Substitutions in a nanobody designed against a Pseudomonas acyltransferase

The target was an acyltransferase from Pseudomonas: MRALEDIFNISNGVNMGALDVKDTGLNNFVQTEGVKLAGNNIVEMSGQNNRLIIAPGVTLKGVVIKISANNSTVILEAGVRFSGHILVKHGFENSVSIGADTTVGGARIICSEGSSVTIGKDCMLSNGIEIRSTDSHPILNLIGERINPAANVVIGDHVWLAAHVSILKGARIGSNSIVGTRSVVSSSFQQGNEAIAGNPARIVRSGVTWDREHLG

The starting nanobody, numbered sequentially along its chain, was: QVQLQESGGGLVQAGGSLTLSCAVSGLTSFIRSMGWFRQAPGKEREFVAAIYRFGGLTYYTDSVKGRFTISRDNAKNTVFLQMNSLKPEDTAVYYCAADEAANLFKLRSPDYYDYWGQGTQVTVSS

Predicted starting complex, target first:
């Protein structure tokens, strides 16, 4: 029985095998049937009551997914292509979702403290991307009160993040927008159809969009 | 931001059917979850059904399971609640709700949803 399945996997020339998920937690749900794998992929779940849902036909290339929080959700929709890290650490009720047909050349997504990172469909994320809904550590005022709570990140549909863009807690980016290379976005640009660049990022041009098709 | 507009309410005899619609406008690409809630006079708002953007994920309260169906038309940014075999206890104002997060554990709580419609009355006569 196993030998026949091994033969089919070998004969395809593409590794269509099941994603190996190391689950040391409790009551976690994993749905990853039909995922396409390239490179070394690490998926670990050590928290409780988490859900990892990866649609059939998603491509994972050299990914690290670690879910050590609780009651948290990670969803990759159909047609997503992802390389990089998804780290869901600390607390309860975190969520990360990546919409259909979004492609990610290389991103590190960090989500914790009951917050969310939501990326729409048909986005194009280049390499060196960082997205975080948290600062991971407290910033305290001089009487010891924390002043930097986590805040959701929301990215609309058909958004292009150029290489080395950072999207920080509380950022909102409307559909069809472009974020220029090495920009740092920490505020709301939710109208859409905007070119956004700089550190801190600002609107460079309104009334624009973009296309995946290469020129020349 | 996001605006929700319900329609399709009305008066119906017990055993009848109604279809509620919720039109979604504004920043619709941010929405990951949608739900229906209802509030009868003198009662708290209660969960009815929810749908997640990723196909096939729907949730229902026990009292409507098998009778109500939530669905979504992504092309028209519309969510539906098909209500069959209606009973007098289904009489309530029905509210559409939406949220940007994808957390499947929060879908039943009205406090989870950031966006709400104004409600539509459903009255089921005995």
């Amino acid at each position: 029985m196993r030998a026949l399945e091994d033969i089919f996997n070998i004969s395809n020339g593409v590794n269509m095998g099941a994603l190996d998920v190391k689950d040391t937690g409790l009551n976690n749900f994993v749905q990853t049937e039909g995922v396409k794998l390239a490179g070394n992929n690490i998926v670990e779940m050590s928290g409780q009551n988490n859900r990892l849902i990866i649609a059939p036909g998603v491509t994972l290339k050299g990914v690290v997914i670690k879910i050590s929080a609780n009651n948290s959700t990670v969803i990759l929709e159909a047609g997503v292509r992802f390389s990089g890290h998804i780290l869901v650490k600390h607390g309860f009720e975190n969520s990360v979702s990546i919409g259909a047909d979004t492609t990610v050349g290389g991103a590190r997504i960090i989500c914790s403290e009951g917050s969310s990172v939501t990326i729409g469909k048909d986005c194009m994320l280049s390499n060196g991307i960082e997205i975080r809904s948290t600062d991971s550590h407290p910033i305290l005022n001089l009487i010891g009160e924390r002043i930097n709570p986590a805040a959701n990140v929301v990215i609309g549909d058909h958004v292009w993040l150029a290489a080395h863009v950072s999207i920080l807690k509380g950022a909102r980016i409307g559909s069809n927008s472009i974020v220029g290379t090495r920009s740092v976005v920490s505020s709301s640009f939710q109208q859409g159809n905007e070119a956004i660049a700089g550190n801190p990022a600002r609107i460079v041009r309104s009334g624009v969009t973009w296309d995946r098709e290469h020129l020349g | 931001q996001v605006q929700l507009q319900e329609s399709g309410g009305g008066l119906v005899q017990a055993g009848g059917s109604l279809t509620l619609s919720c039109a979604v406008s504004g920043l619709t690409s941010f929405i990951r979850s949608m739900g229906w809630f209802r509030q009868a006079p003198g009662k708290e708002r209660e969960f009815v059904a929810a749908i997640y953007r990723f196909g096939g994920l729907t949730y229902y309260t026990d009292s409507v399971k098998g009778r109500f169906t939530i669905s979504r038309d992504n092309a028209k940014n519309t969510v539906f609640l098909q209500m069959n075999s209606l009973k007098p206890e289904d009489t309530a104002v029905y509210y559409c709700a939406a949220d940007e997060a994808a957390n499947l554990f929060k879908l039943r709580s009205p406090d989870y949803y950031d966006y709400w419609g104004q409600g539509t009355q459903v009255t089921v006569s005995s």

All structures and binding effects described here were computed, not measured.

The first variant carried R53S, F54D, A102R and L104F. In the binder's CDR2 loop, R53 had formed a salt bridge with target D157 while lying near the like-charged K121, and F54 had rested on target A55 and E77. In CDR3, A102 had only grazed the target, while L104 had lain against target R51 and T73. The substitutions seemed to diminish predicted affinity greatly. No reliable complex was modelled, so contacts could not explain the loss, and the starting design remained the running best.

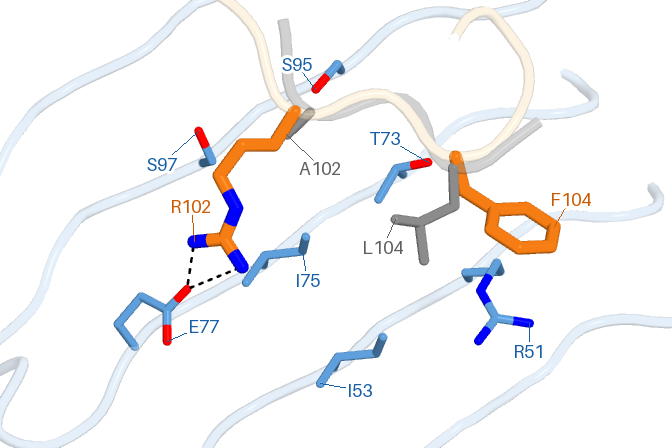
A102R and L104F near target R51, T73, I75 and S95, with old side chains in gray, new ones in orange and target residues in blue. Throughout, dashed lines are the polar contacts of just the one model drawn; a bond that most other predictions lack is treated as absent in the text.

The next variant combined L27H, S29D and F30G in CDR1 with F105Y in CDR3. Binder L27 had touched target Q190, S29 had hydrogen-bonded to target S175, and F30 had covered target V154 to G156, R172 to G174 and Q190. Binder F105 had met target N49, R51 and N71. For predicted binding, the set was severely detrimental. The binder could not be placed with confidence, although removing the broadly engaged F30 ring was a plausible cause.

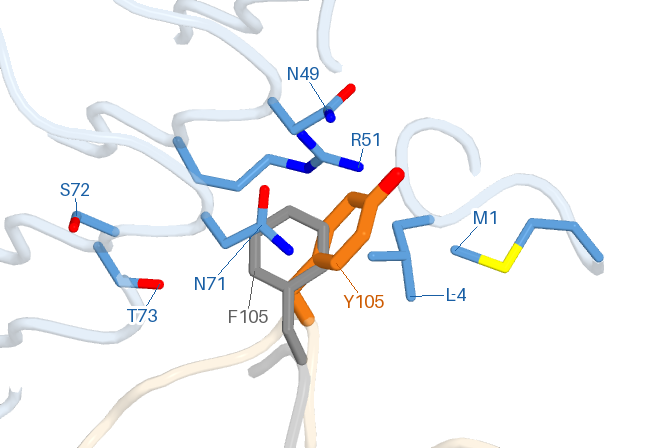
F105Y beside target N49, R51 and N71.

S29D was then paired with A102I. Binder S29 had contacted target D157 and S175, and A102 had just reached target T73, I75, S95 and S97. The variant was predicted to bind about as strongly as the running best and was not kept. The aspartate preserved the hydrogen bond but approached the negative target D157, while the isoleucine met target I75 and bonded through its backbone to target S95. Repulsion may have offset better packing.

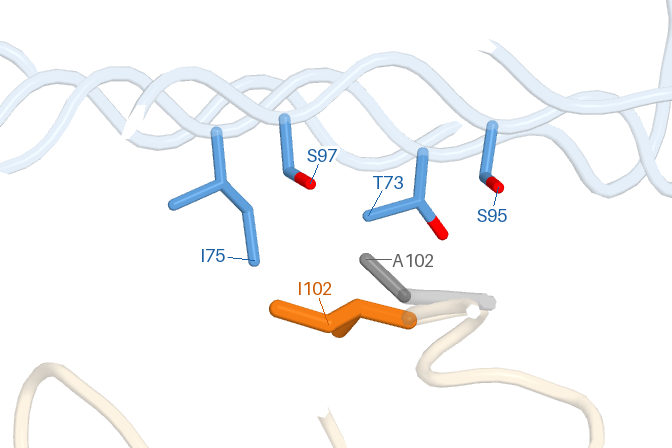
A102I among target T73, I75, S95 and S97.

G55E in CDR2 and D99A in CDR3 replaced residues with no persistent target contact. The pair seemed to enhance predicted affinity, and the variant became the running best. Binder E55 only brushed target A55 and A78, A99 made no lasting contact, and E100 lost its packing against target V154. These contacts did not explain the gain.

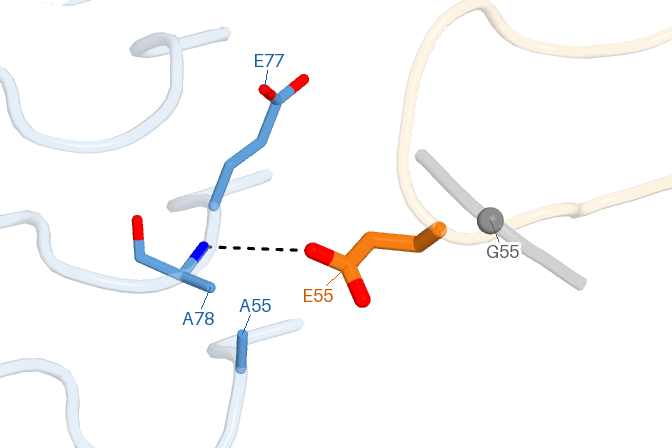
G55E near target A55, E77 and A78.

A101V and Y115R followed in CDR3, where the alanine had lightly touched target S95, S116 and T118, and the tyrosine had skimmed target R172. For modelled binding, the pair was strongly detrimental. The valine pressed on target S116, the arginine found no steady partner, and binder L104 lost its backbone hydrogen bond to target T73. The branched valine may have shifted the loop.

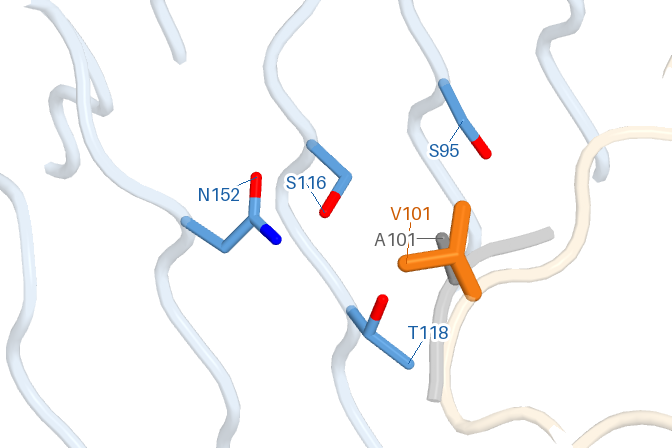
A101V beside target S95, S116 and T118.

F30L and F54M replaced two aromatic rings. Binder F30 had spanned the target patch around V154, G174 and Q190, and F54 had leaned on target E77 and K121. The variant was predicted to bind far less strongly than the running best. The leucine scarcely reached target V154 and R172, and the methionine kept only target E77. Aliphatic chains apparently covered these surfaces less well than flat rings.

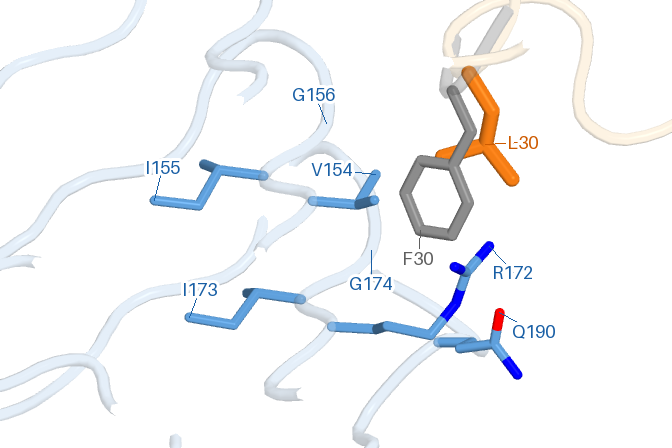
F30L with target V154, R172, G174 and Q190.

L27I was tried with Y52A. Binder L27 had touched target Q190, while Y52 in CDR2 had lain against target I75 and E77 and hydrogen-bonded to the latter. The pair seemed to diminish predicted affinity sharply. The isoleucine retained its contact, but the alanine had none, and binder F54 picked up target I53 and I75. Losing the tyrosine's ring and hydroxyl was the likelier cause.

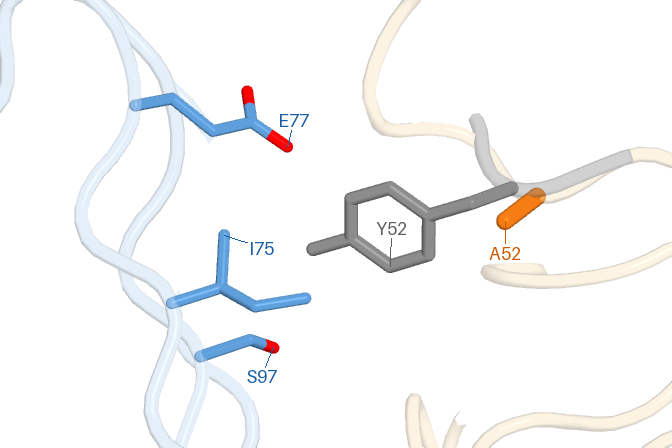
Y52A near target I75, E77 and S97.

Another variant carried S33T, L107Y, S109R and the reversion E55G. Of the old residues, only binder E55 had even brushed the target consistently, at A55 and A78. For predicted binding, the set was beneficial, and all four substitutions joined D99A in the running best. Binder R109 in CDR3 formed a salt bridge with target E93 and G55 grazed target I7, while T33 and Y107 made no lasting contact. Binder F54 gained target I53 and I75, and L57 gained target L4. However, binder Y52 and L104 left target I75, and Y52 lost its hydrogen bond. The new charge pair and redistributed hydrophobic packing could both have helped.

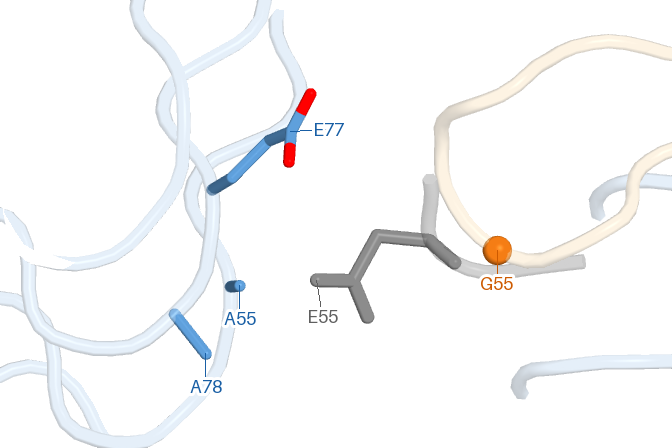
E55G near target A55, E77 and A78.

L57P and N103R came next. Binder L57 in CDR2 had nestled against target A3, L4 and I7, and N103 in CDR3 had hydrogen-bonded to the target backbone at E93 and N94. The variant was computed to bind much less strongly than the running best. No dependable complex emerged, so distortion by proline and crowding by arginine remained conjectures.

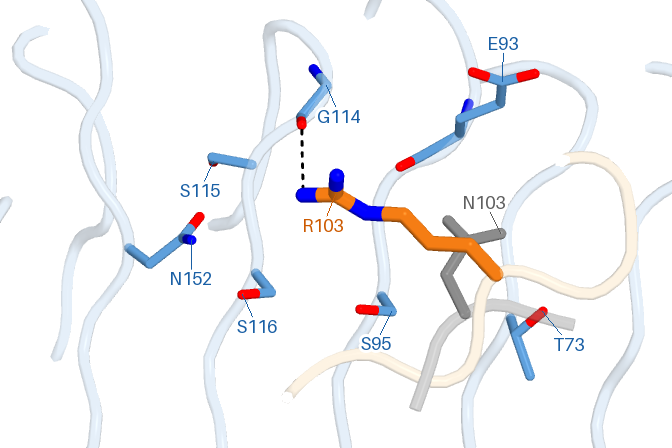
N103R among target E93, S95, G114 and S116.

R53D was then combined with A102I. Binder R53 had paired with target D157, and A102 had remained in marginal contact with target T73, I75, S95 and S97. The substitutions seemed to enhance predicted affinity, and both entered the running best. The aspartate formed a salt bridge with target K121, and the isoleucine fitted against target I75 and S97 with a backbone hydrogen bond to S95. Binder S29 and F30 lost packing against target D157 and R172, respectively. An acid probably suited the nearby lysine, and isoleucine could fill space that alanine left open. A102I had brought no net gain alongside S29D, however, and neither substitution was tested alone.

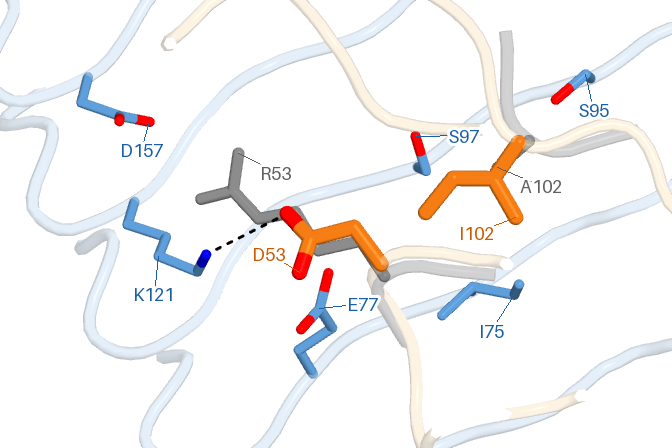
A102I and R53D with target I75, S95, S97, K121 and D157.

The following variant carried F30T, G55Y, L104W and R109K. Binder F30 had covered its usual patch, G55 had skimmed target I7, L104 had engaged target R51 and T73, and R109 had paired with target E93. For predicted binding, the set was highly detrimental. The lysine kept the salt bridge and the tyrosine reached target I7 and F8, but the threonine hardly met target Q190. The tryptophan lay on target T73 and I75 without leucine's backbone hydrogen bond, and binder S29 and D53 lost their polar links. Shrinking one anchor and enlarging another may have reseated the binder.

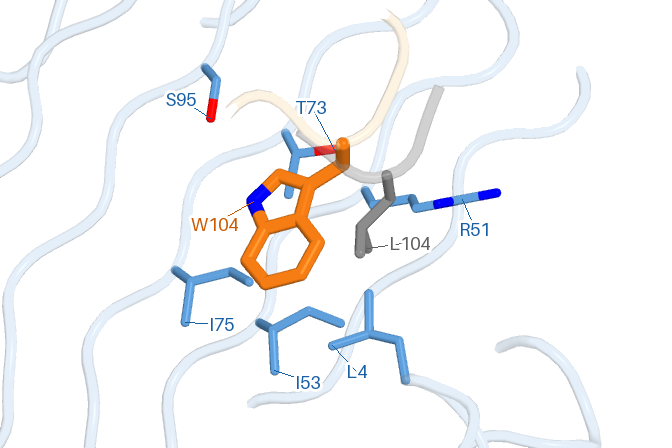
L104W among target R51, I53, T73 and I75.

R32Q was paired with F105Y. Binder R32 in CDR1 had touched target T118 near the positive K121, and F105 had rested on target R51, N71 and S72. The variant was expected to bind far more weakly than the running best. The glutamine kept the packing contact, and the tyrosine added hydrogen bonds to target R51 and the N49 backbone. Yet binder I102 left target I75, and L104 lost both target R51 and its bond to T73. The new polar contacts may have cost CDR3 its fit.

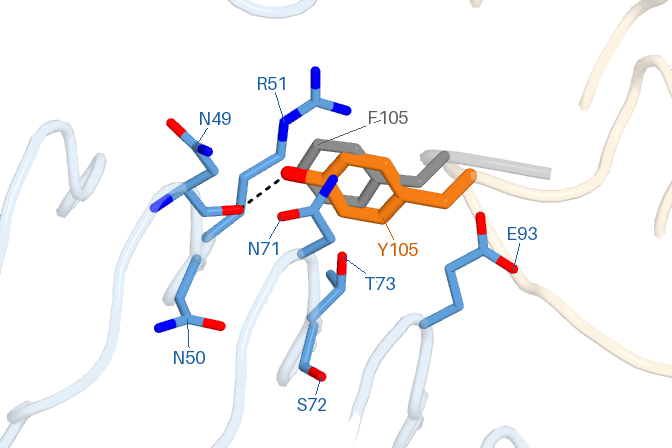
F105Y with target N49, R51, N71, S72 and E93.

Y59V, N103G, L104I and R109Y were made together. Binder Y59 had grazed target A3 and L4, N103 and R109 had both engaged target E93, and L104 had held target R51 and T73. The set seemed to diminish modelled affinity greatly. The valine and isoleucine both reached target F8, but binder G103 and Y109 had no steady partners, and position 104 lost its backbone bond. New packing, and a hydrogen bond from binder K106 to the target E93 backbone, apparently did not compensate.

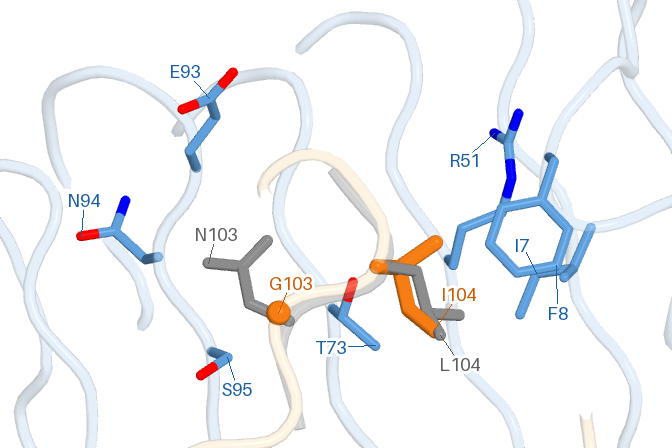
L104I and N103G near target I7, F8, T73 and E93.

S29K and E100L followed. Binder S29 had hydrogen-bonded to target S175, while E100 in CDR3 had touched target V154, paired with R172 and bonded through its backbone to T118. For predicted binding, the pair was neutral, and it was not retained. The lysine only brushed target D157 and S175, and the leucine preserved all of glutamate's contacts except the salt bridge. That bridge and the serine's hydrogen bond therefore appeared dispensable.

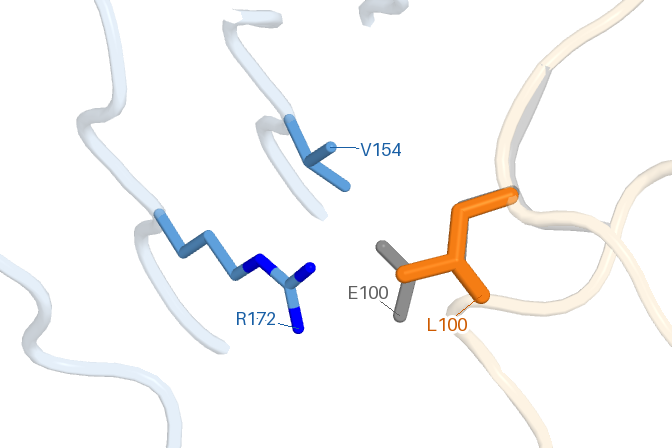
E100L beside target V154 and R172.

G56D and L57I altered CDR2 opposite the target's N terminus, where the glycine had skimmed target R2 and the leucine had met target A3, L4 and I7. The variant was predicted to bind about as well as the running best, which stayed unchanged. The aspartate grazed target M1, and the isoleucine kept target A3 and L4, probably preserving enough hydrophobic contact.

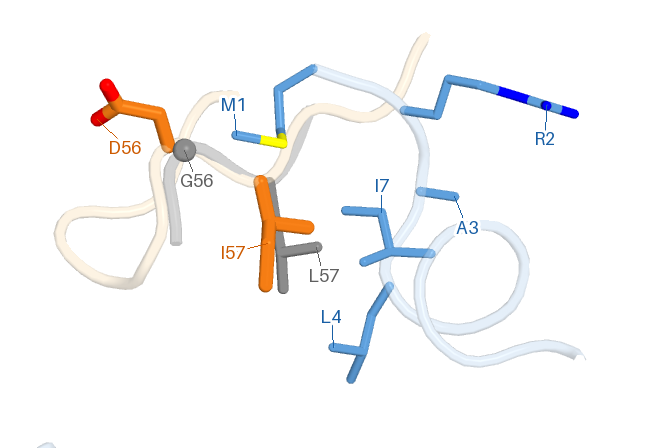
L57I and G56D near target M1, R2, A3, L4 and I7.

A further variant carried F30Y, G55A, I102A and Y107L. Binder F30 had covered target V154, G156, I173, G174 and Q190, and I102 had fitted against target I75 and S97. Binder G55 had made little contact and Y107 none that lasted. The set seemed to diminish predicted affinity. The new tyrosine hydrogen-bonded to the target backbone at S175 and Q190 but left V154 and I173. Both alanines made backbone hydrogen bonds, yet binder A102 no longer covered target I75, F54 changed partners and D53 lost its salt bridge. Hydrogen bonds may have been a poor exchange for hydrophobic packing.

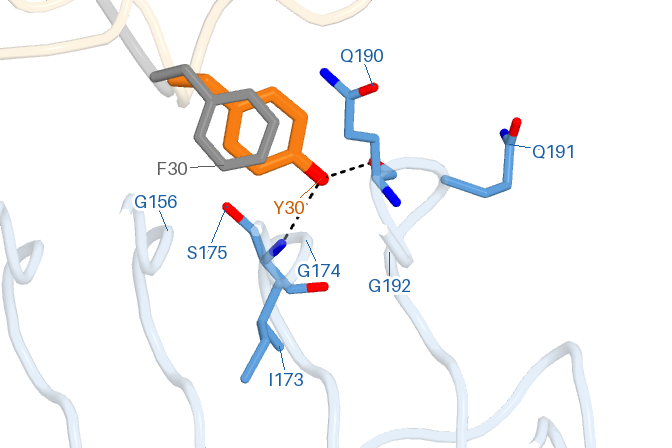
F30Y with target G156, G174, S175 and Q190.

F30Q was tried with N103Q. Binder F30 had occupied the same patch, and N103 had touched target S95 and bonded to the E93 backbone. The variant was predicted to bind less strongly than the running best. Binder Q103 kept both interactions, but Q30 made only a hydrogen bond to the target Q190 backbone. The binder's D53 salt bridge and the contact of I102 with target I75 also disappeared. Loss of the ring was the likelier cause.

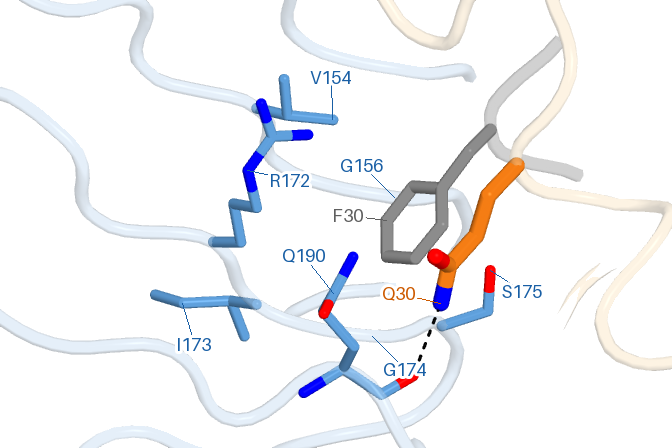
F30Q near target V154, I173, G174 and Q190.

The best design overall carried S33T, R53D, D99A, A102I, L107Y and S109R. It had a confidently modelled interface and was predicted to bind far better than the start. Its sequence was: QVQLQESGGGLVQAGGSLTLSCAVSGLTSFIRTMGWFRQAPGKEREFVAAIYDFGGLTYYTDSVKGRFTISRDNAKNTVFLQMNSLKPEDTAVYYCAAAEAINLFKYRRPDYYDYWGQGTQVTVSS

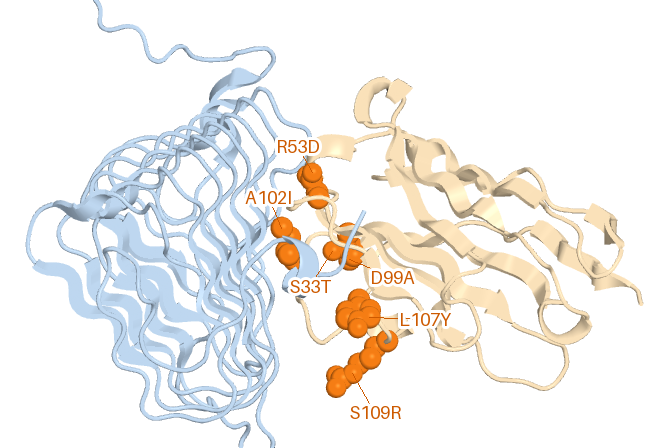
The final complex, with the target in pale blue, the binder in pale orange and side chains that differ from the start as orange spheres.

The predictions favored phenylalanine at binder position 30, spread over the target surface around V154, I173 and Q190. In CDR3 they favored a small A101, a hydrophobic I102 against target I75, the N103 amide at the target E93 backbone, and L104 and F105 against target R51, with the backbone bond from binder L104 to target T73 intact. In CDR2 they favored aromatic residues at 52 and 54 and leucine or isoleucine at 57. Complementary charges accompanied the gains, with an acid at binder position 53 for target K121 and a base at 109 for target E93, while binder positions 29, 56 and 100 tolerated change.

The predictions disfavored every variant that replaced binder F30, F54, N103 or L104, put tyrosine at 105, truncated Y52 or put proline at 57. Because substitutions always came in groups, these preferences were inferences, but added hydrogen bonds repeatedly failed to rescue variants that disturbed the packing of F30 or CDR3.